The surface this antibody covers is a mostly helical patch of a DUF2267 domain-containing protein from Myxococcota, where methionines and other hydrophobic side chains lie among lysines.

Target sequence: MATLVEQIGKDPVRPQVIADCVDLIDAQVKQKGFMIKSAYAMIKGIKKKFIPEVVDTLLDDWLGKIQPHYDKWAATSISPPASSFSDYVIARSDDVAEDLLSVTDARAEKTSHTTAKKMYGRMRAGAKKDVIEAMPELSKMIERHLAAIPKSAAQ

Starting antibody Fv: VH: QVQLVQSGAEVKKPGASVKVSCKASGYTVPISFINWMRQAPGQGLEWMGWILPNLGLTTYADKFQGRVTFTLDTSISTAYMELSRLRSDDTAVYYCARWVKNEDDGKEGVIWGQGTLVTVSS VL: DVVMTQSPLSLPVTLGQPASISCRSSQSFEDTDEFSFLHWYLQKPGQSPQLLIYEDSKRASGVPDRFSGSGSGTDFTLKISRVEAEDVGVYYCMQAIDIYRTFGQGTKLEIK

Folding the sequences together gives this model.
């Protein structure tokens, strides 16, 4: 069975997965206060590809953190009549969000940029809430890309 | 309650520089943009730029690029605007302003300093 | 640079009557990222400006509901349903497209 990275983390699928992730981030930021929205717009104005490049850098690690949840869902389907992968992940959104944030946690621990490290720490609890709120759309995005893969290629 | 208190009026000659201070008082203020504006006598408002203190990011309006510098001293909660190579048409009231969220109603607001008159005359 | 054109520049109004101020942008807000906003400020005589409307139509803290903002694309409107004496002053729109900001010229509202 091909991994999530192998199925949707490689060309030709990867660019659209990155674009969909950027759209999810944009949607979350739009729901924030004016201060956060303005800071986000400023960062994008300074470097237009900054957000896509961050997503590209982290995507494999993020898919790697989702992989165990996907494997468990697939293995538990002996007689579950209605549990989609999206439903499975939403029900476990607290754990999934922590797993996803462990990727950025590890990056923040290794950085020598003290200001960036402090900023990350202030945002961390709010970031978990945001990931949990995005979980329905994030999991549906993964399902759409997996469903679009030809069966012969997925083997 | 947060207030922004600016430095006093200044009289400068053409070619000099001016540095206007903007001190937050009352409370520790959370992260927010500090905007700088000016208003020439009898004229409208003009945006000069902003600084995001925690990230040290600045944006200057094109008109002022190369002549203006925004700085911050976090130890005394004071922002500074320095404008160099002054001309007579730089005579204006200079304002600092920052976004805040009102805790009572959860709505956005802007706190403005009282303004600093800078007069440039030969 | 984005130019913001206000009209009218002078607006005499009878107390209790409605008032409307328009603001037109040289660049469409729909041609940018979805993080483009228009704000409205009031500068009362002898005072620093104050925020009235942010993000096109949201009332700032303490602003009465007789003030409303609307518009999209290039055309934005501030409305006052019933003008009161305390509403006298100069009204400015300010564009927030991308990372730059530009004020309109101002509209002076006076009581007749």
């Amino acid at each position: 069975m091909a991994t999530l990275v192998e199925q949707i983390g490689k060309d030709p699928v990867r660019p659209q997965v990155i674009a969909d992730c950027v759209d999810l981030i944009d949607a979350q930021v739009k729901q924030k206060g004016f201060m956060i929205k303005s800071a986000y717009a400023m960062i994008k104005g300074i470097k237009k590809k900054f957000i896509p490049e961050v997503v590209d850098t982290l995507l494999d690690d993020w898919l790697g953190k989702i992989q165990p949840h996907y494997d468990k869902w697939a293995a538990t389907s002996i007689s579950p009549p209605a549990s989609s992968f999206s439903d499975y992940v939403i029900a476990r959104s607290d754990d999934v969000a922590e797993d996803l944030l462990s990727v950025t946690d590890a990056r923040a621990e290794k950085t020598s940029h003290t200001t960036a490290k402090k900023m990350y720490g202030r945002m961390r609890a709010g970031a978990k809430k945001d990931v949990i709120e995005a979980m329905p759309e994030l999991s549906k995005m993964i399902e759409r890309h997996l469903a679009a893969i030809p069966k012969s290629a997925a083997q | 309650q947060v207030q922004l208190v600016q430095s006093g009026a200044e009289v400068k000659k053409p070619g000099a520089s001016v540095k206007v201070s903007c001190k937050a008082s009352g409370y520790t203020v959370p992260i927010s943009f500090i905007n700088w504006m000016r208003q020439a006598p009898g004229q409208g408002l003009e945006w000069m730029g902003w600084i995001l203190p925690n990230l040290g990011l600045t944006t200057y309006a094109d008109k002022f690029q190369g002549r203006v510098t925004f700085t911050l001293d976090t130890s005394i909660s004071t922002a500074y605007m320095e404008l160099s190579r002054l001309r007579s048409d730089d005579t204006a009231v200079y304002y600092c302003a920052r976004w805040v969220k009102n805790e009572d109603d959860g709505k956005e607001g802007v706190i403005w300093g009282q303004g600093t008159l800078v007069t440039v005359s030969s | 640079d984005v130019v913001m054109t206000q009209s009218p520049l002078s607006l005499p109004v009878t107390l209790g009557q409605p008032a409307s101020i328009s603001c037109r942008s040289s660049q469409s807000f729909e041609d940018t990222d979805e993080f483009s906003f228009l704000h409205w400020y009031l500068q009362k005589p002898g005072q620093s400006p104050q925020l009235l409307i942010y993000e096109d139509s949201k009332r700032a803290s303490g602003v009465p509901d007789r003030f409303s903002g609307s518009g999209s694309g290039t055309d934005f409107t501030l409305k006052i349903s019933r003008v009161e004496a305390e509403d006298v002053g100069v009204y400015y729109c300010m564009q927030a497209i991308d990372i730059y900001r530009t004020f309109g010229q101002g509209t002076k509202l006076e009581i007749k």

Numbering runs sequentially along each chain, without an antibody scheme. Binder residues are marked VH or VL, and unmarked residues belong to the target. Every complex here is a computed model, and every outcome a prediction rather than a measurement. Each mutant is built on, and compared with, the incumbent, the best design so far.

## VH W99P

Problem: VH W99, in CDR-H3, rests against target F34. Would W99P hurt how this binder sticks to the target?

Solution: No, it is predicted to help, and this mutant becomes the incumbent. Proline keeps F34 and adds M35, although VL E55 loses its contact with F34. The compact ring may fit this hydrophobic pair more comfortably than tryptophan's large indole.

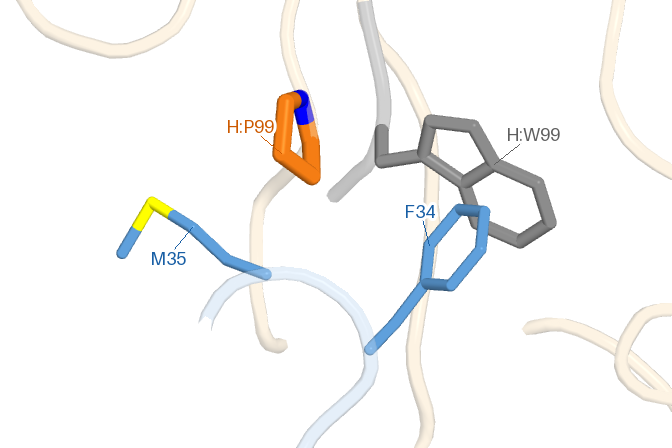
VH W99P beside F34 and M35, with the old side chain gray, the new one orange and target residues blue. In every panel, a dashed line is a polar contact in that particular model; the text follows the consensus of the predictions, so the two can differ.

## VH L52I

Problem: VH L52, in CDR-H2, contacts target A39. True or false: with L52I, the binder no longer binds as well as the incumbent.

Solution: True, predicted binding is weaker, so leucine stays. Isoleucine touches both A39 and M42, and VL D33 gains a salt bridge to K44. These additions do not explain the loss; perhaps branching next to the backbone suits the loop poorly.

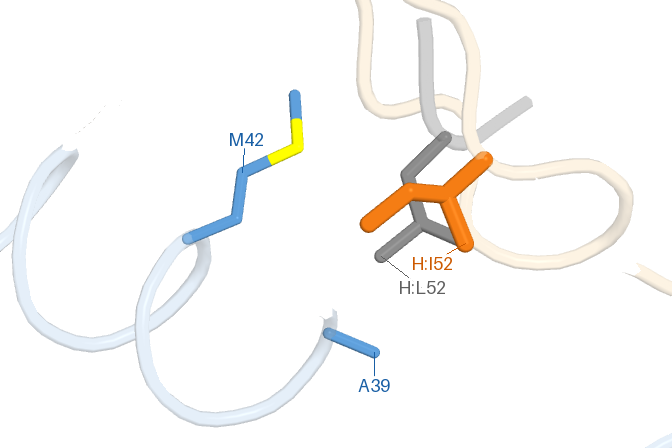
VH L52I beside target A39 and M42.

## VL K58N

Problem: VL K58, in CDR-L2, holds its positive charge near that of target K37. Does K58N make this a better binder?

Solution: No, the prediction is about the same, and the incumbent stands. Asparagine makes no lasting target contact, and VH F33 loses touch with M35. The repulsion it removes may be mild, since flexible lysines can turn toward water.

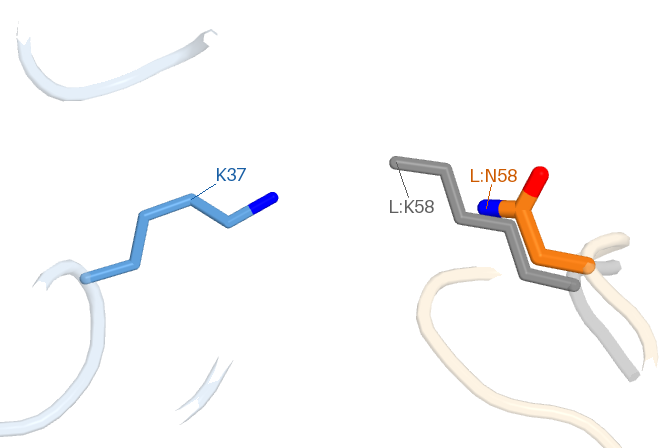
VL K58N beside target K37.

## VH F33H

Problem: VH F33, in CDR-H1, lies against target M35 and S38. If the binder carried F33H, would its binding get stronger?

Solution: No, it is expected to stay about the same, so phenylalanine remains. Histidine keeps both contacts, while VH P30 gains M119 and VL I99 loses M42. Either flat ring apparently serves here.

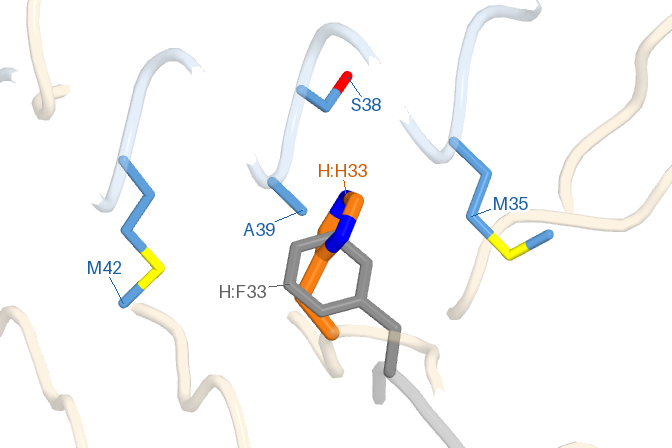
VH F33H among target M35, S38, A39 and M42.

## VL F35V

Problem: VL F35, in CDR-L1, sits among target D26, V29, K30, K37 and Y40. Does F35V strengthen binding?

Solution: No, predicted binding gets far weaker, and the mutation is dropped. The mutant cannot be placed reliably on the target, so its contacts are unknown. Valine is probably too short to span the surface covered by the phenyl ring.

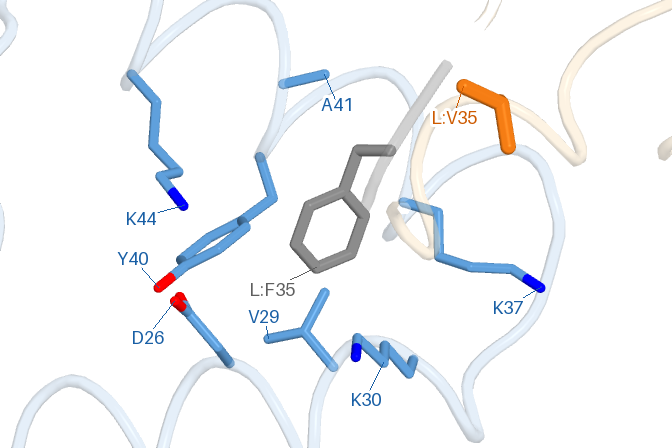
VL F35V laid onto the incumbent's pose, with target D26, V29, K30, K37 and Y40.

## VL F35T

Problem: VL F35 again starts against target D26, V29, K30, K37 and Y40. Would F35T be a gain or a loss for binding?

Solution: A large predicted loss, so phenylalanine stays. Again the modeled arrangement is too uncertain to read. Polar threonine and nonpolar valine share a small, branched shape, which suggests that losing the large ring matters more than polarity.

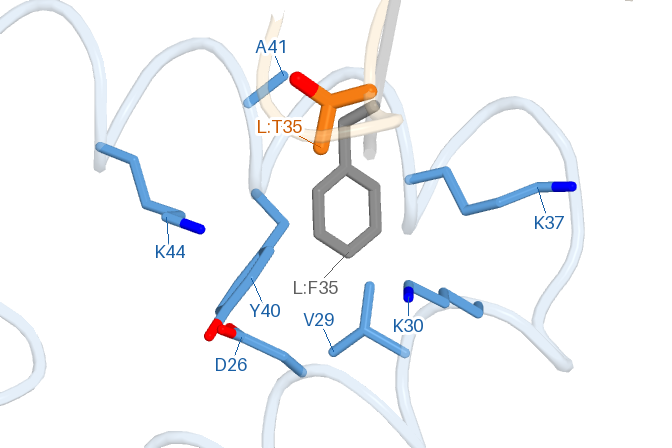
VL F35T with target D26, V29, K30, K37 and Y40.

## VL F37P

Problem: VL F37, also in CDR-L1, only grazes target K37. Would F37P hurt the binder's hold on the target?

Solution: Yes, it is predicted to hurt badly, and the incumbent stands. Proline has no persistent target contact, but losing so light a touch hardly explains the drop. It may distort the loop that presents VL F35, or remove support the ring gives that loop.

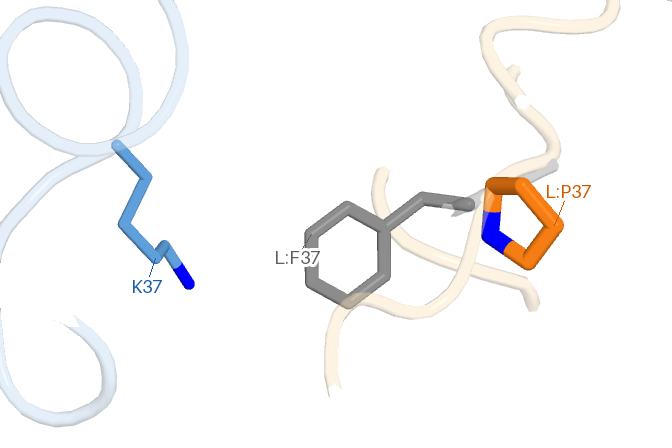
VL F37P beside target K37.

## VH P99Y

Problem: VH P99, in CDR-H3, meets target F34 and M35. True or false: with P99Y, the binder binds less well than the incumbent.

Solution: False, it is predicted to bind about as well, and proline is retained. Tyrosine touches the same pair, so an aromatic ring is acceptable here. Both residues reach M35, which may be their shared advantage over tryptophan.

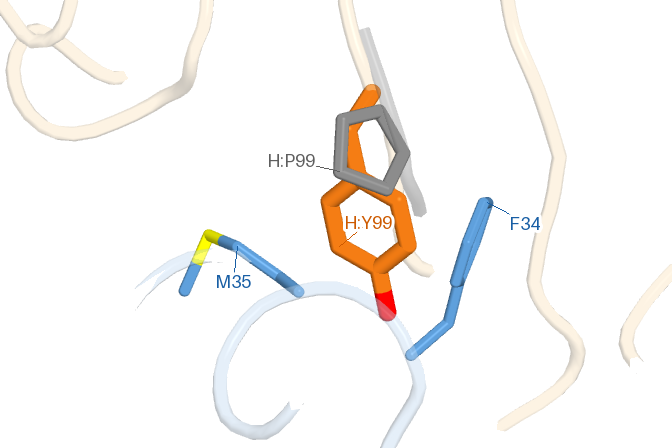
VH P99Y beside target F34 and M35.

## VH T59L

Problem: VH T59, in CDR-H2, brushes target M42 and I46. Does T59L make this a better binder?

Solution: No, modeled binding is essentially unchanged, and threonine stays. Leucine touches the same residues just as lightly, while VH F33 picks up A39. The position seems too peripheral for extra hydrophobic surface to pay.

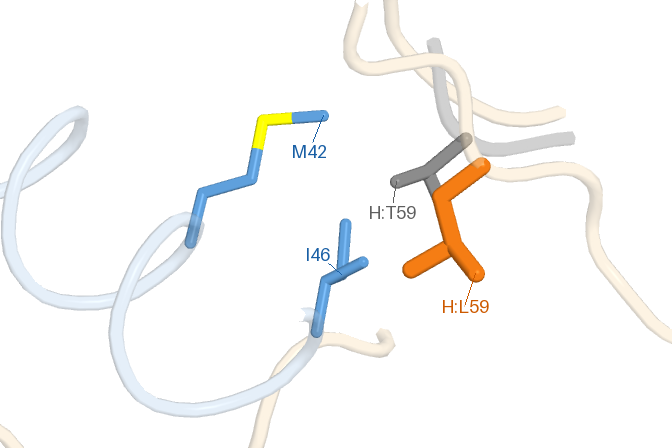
VH T59L beside target M42 and I46.

## VH G109Y

Problem: VH G109, in CDR-H3, makes glancing contact with target F34. If the binder carried G109Y, would binding get stronger?

Solution: No, it is predicted to weaken instead, so glycine remains. Tyrosine finds no regular partner on the target. The loop may need glycine's small size or backbone freedom.

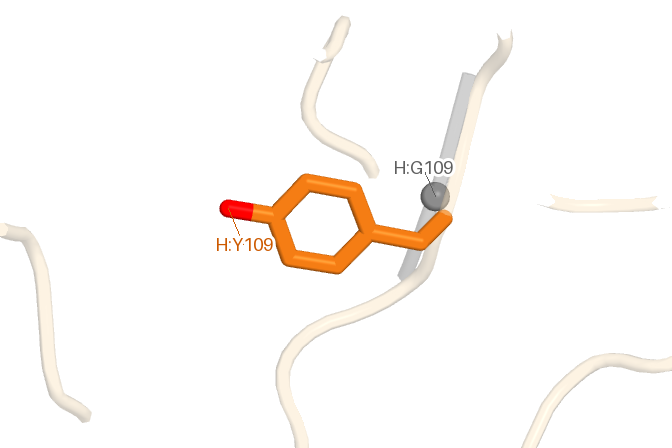
Close-up of VH G109Y.

## VL D33N

Problem: VL D33, in CDR-L1, pairs with target K44 in the starting design but has no stable contact in the incumbent. Does D33N strengthen binding?

Solution: No, computed binding stays about the same, and aspartate is kept. Asparagine also stays clear of the target, while VL E34 comes near the like-charged D26. The charge on VL D33 seems to contribute little.

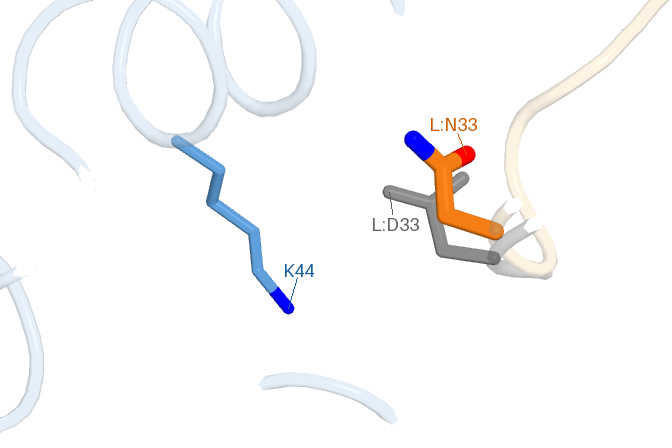
VL D33N with target K44.

## VH I31F

Problem: VH I31, in CDR-H1, has no consistent contact with the target. Would I31F be a gain or a loss for binding?

Solution: A predicted gain, and this mutant becomes the incumbent. Phenylalanine reaches A39 and M123, and neighboring VH P30 gains M119 and M123. The longer side chain probably bridges a gap to this nonpolar patch, where flexible methionines can mold around a ring.

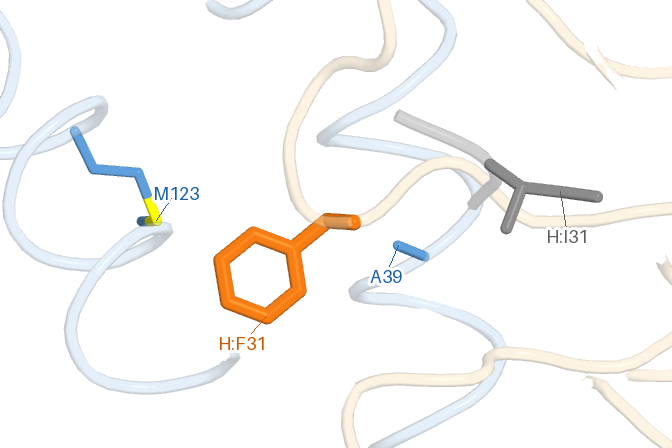
VH I31F beside target A39 and M123, with the old binder laid onto the new pose.

## VH N54L

Problem: VH N54, in CDR-H2, leans on target M119. Would N54L hurt how the binder sticks?

Solution: No, it is expected to help, and the mutation is carried forward. Leucine only skims M119, and VL F35 loses D26, so the contacts do not explain the gain. Possibly it helps to avoid burying a polar amide beside methionine.

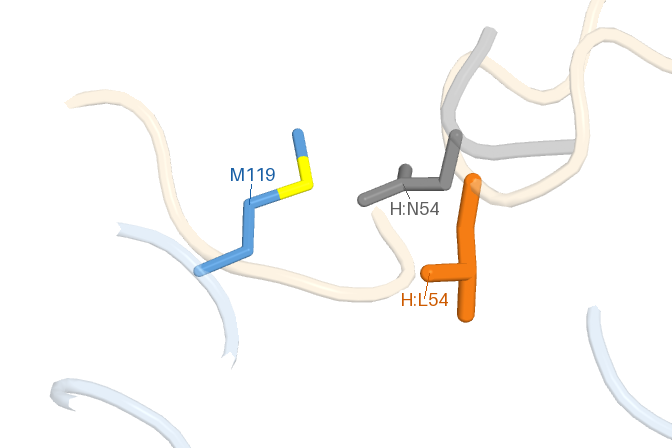
VH N54L beside target M119.

## VL D98G

Problem: VL D98, in CDR-L3, lightly touches target A41 and G45. True or false: with D98G, the binder no longer matches the incumbent.

Solution: False, predicted binding is about equal, and the incumbent stands. Glycine retains only a faint contact with A41, suggesting that the aspartate side chain adds little.

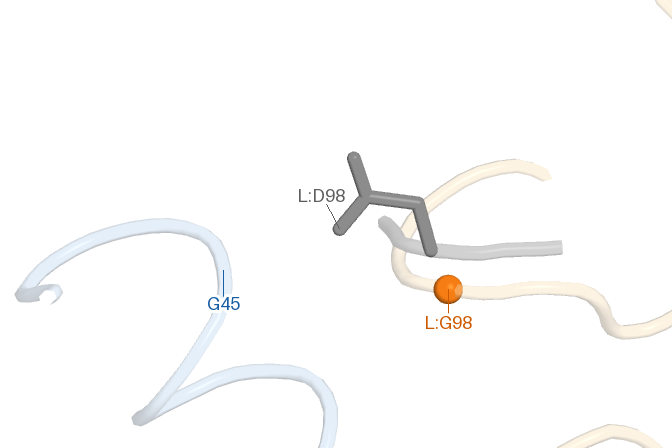
VL D98G beside target G45.

## What the target wants

The best design overall carries VH W99P, VH I31F and VH N54L. It is predicted to bind far better than the start, with moderate confidence in the modeled interface.

Final sequence: VH: QVQLVQSGAEVKKPGASVKVSCKASGYTVPFSFINWMRQAPGQGLEWMGWILPLLGLTTYADKFQGRVTFTLDTSISTAYMELSRLRSDDTAVYYCARPVKNEDDGKEGVIWGQGTLVTVSS VL: DVVMTQSPLSLPVTLGQPASISCRSSQSFEDTDEFSFLHWYLQKPGQSPQLLIYEDSKRASGVPDRFSGSGSGTDFTLKISRVEAEDVGVYYCMQAIDIYRTFGQGTKLEIK

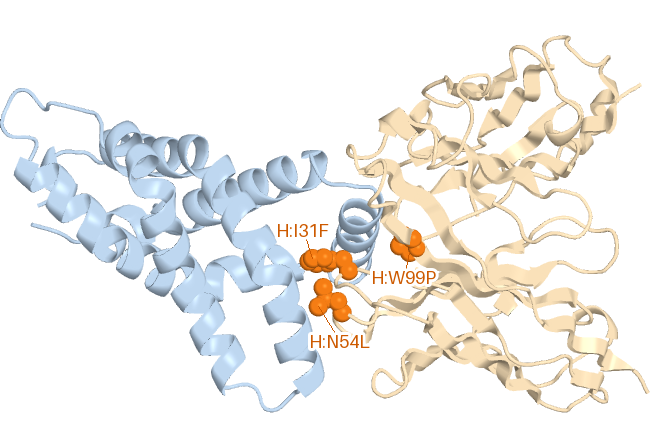
The final complex, with the target pale blue, the binder pale orange and side chains that differ from the start as orange spheres.

The predictions favor broad hydrophobic coverage of the target's helices. VH F31 reaches I36, A39 and M123, while VH P30 covers M119, R122 and M123. VH W50, VH L52, VH L55 and VH L57 line the stretch around M42, I43 and I46. Leucine is preferred to isoleucine at VH 52 and to asparagine at VH 54. At VH 99, proline or tyrosine covers both F34 and M35, whereas tryptophan meets only F34.

On the light chain, the models favor a large ring at VL 35, set against V29, K30, K37 and Y40. Salt bridges from VL E34 to K30 and from VL E55 to K37 flank it, though no mutant tests them. Removing the charge at VL 33, VL 58 or VL 98 makes little predicted difference.

The predictions argue most strongly against small branched residues at VL 35 and proline at VL 37, and also against replacing VH G109 with bulky tyrosine. Even a position that scarcely meets the target deserves care, because it may shape a loop that does.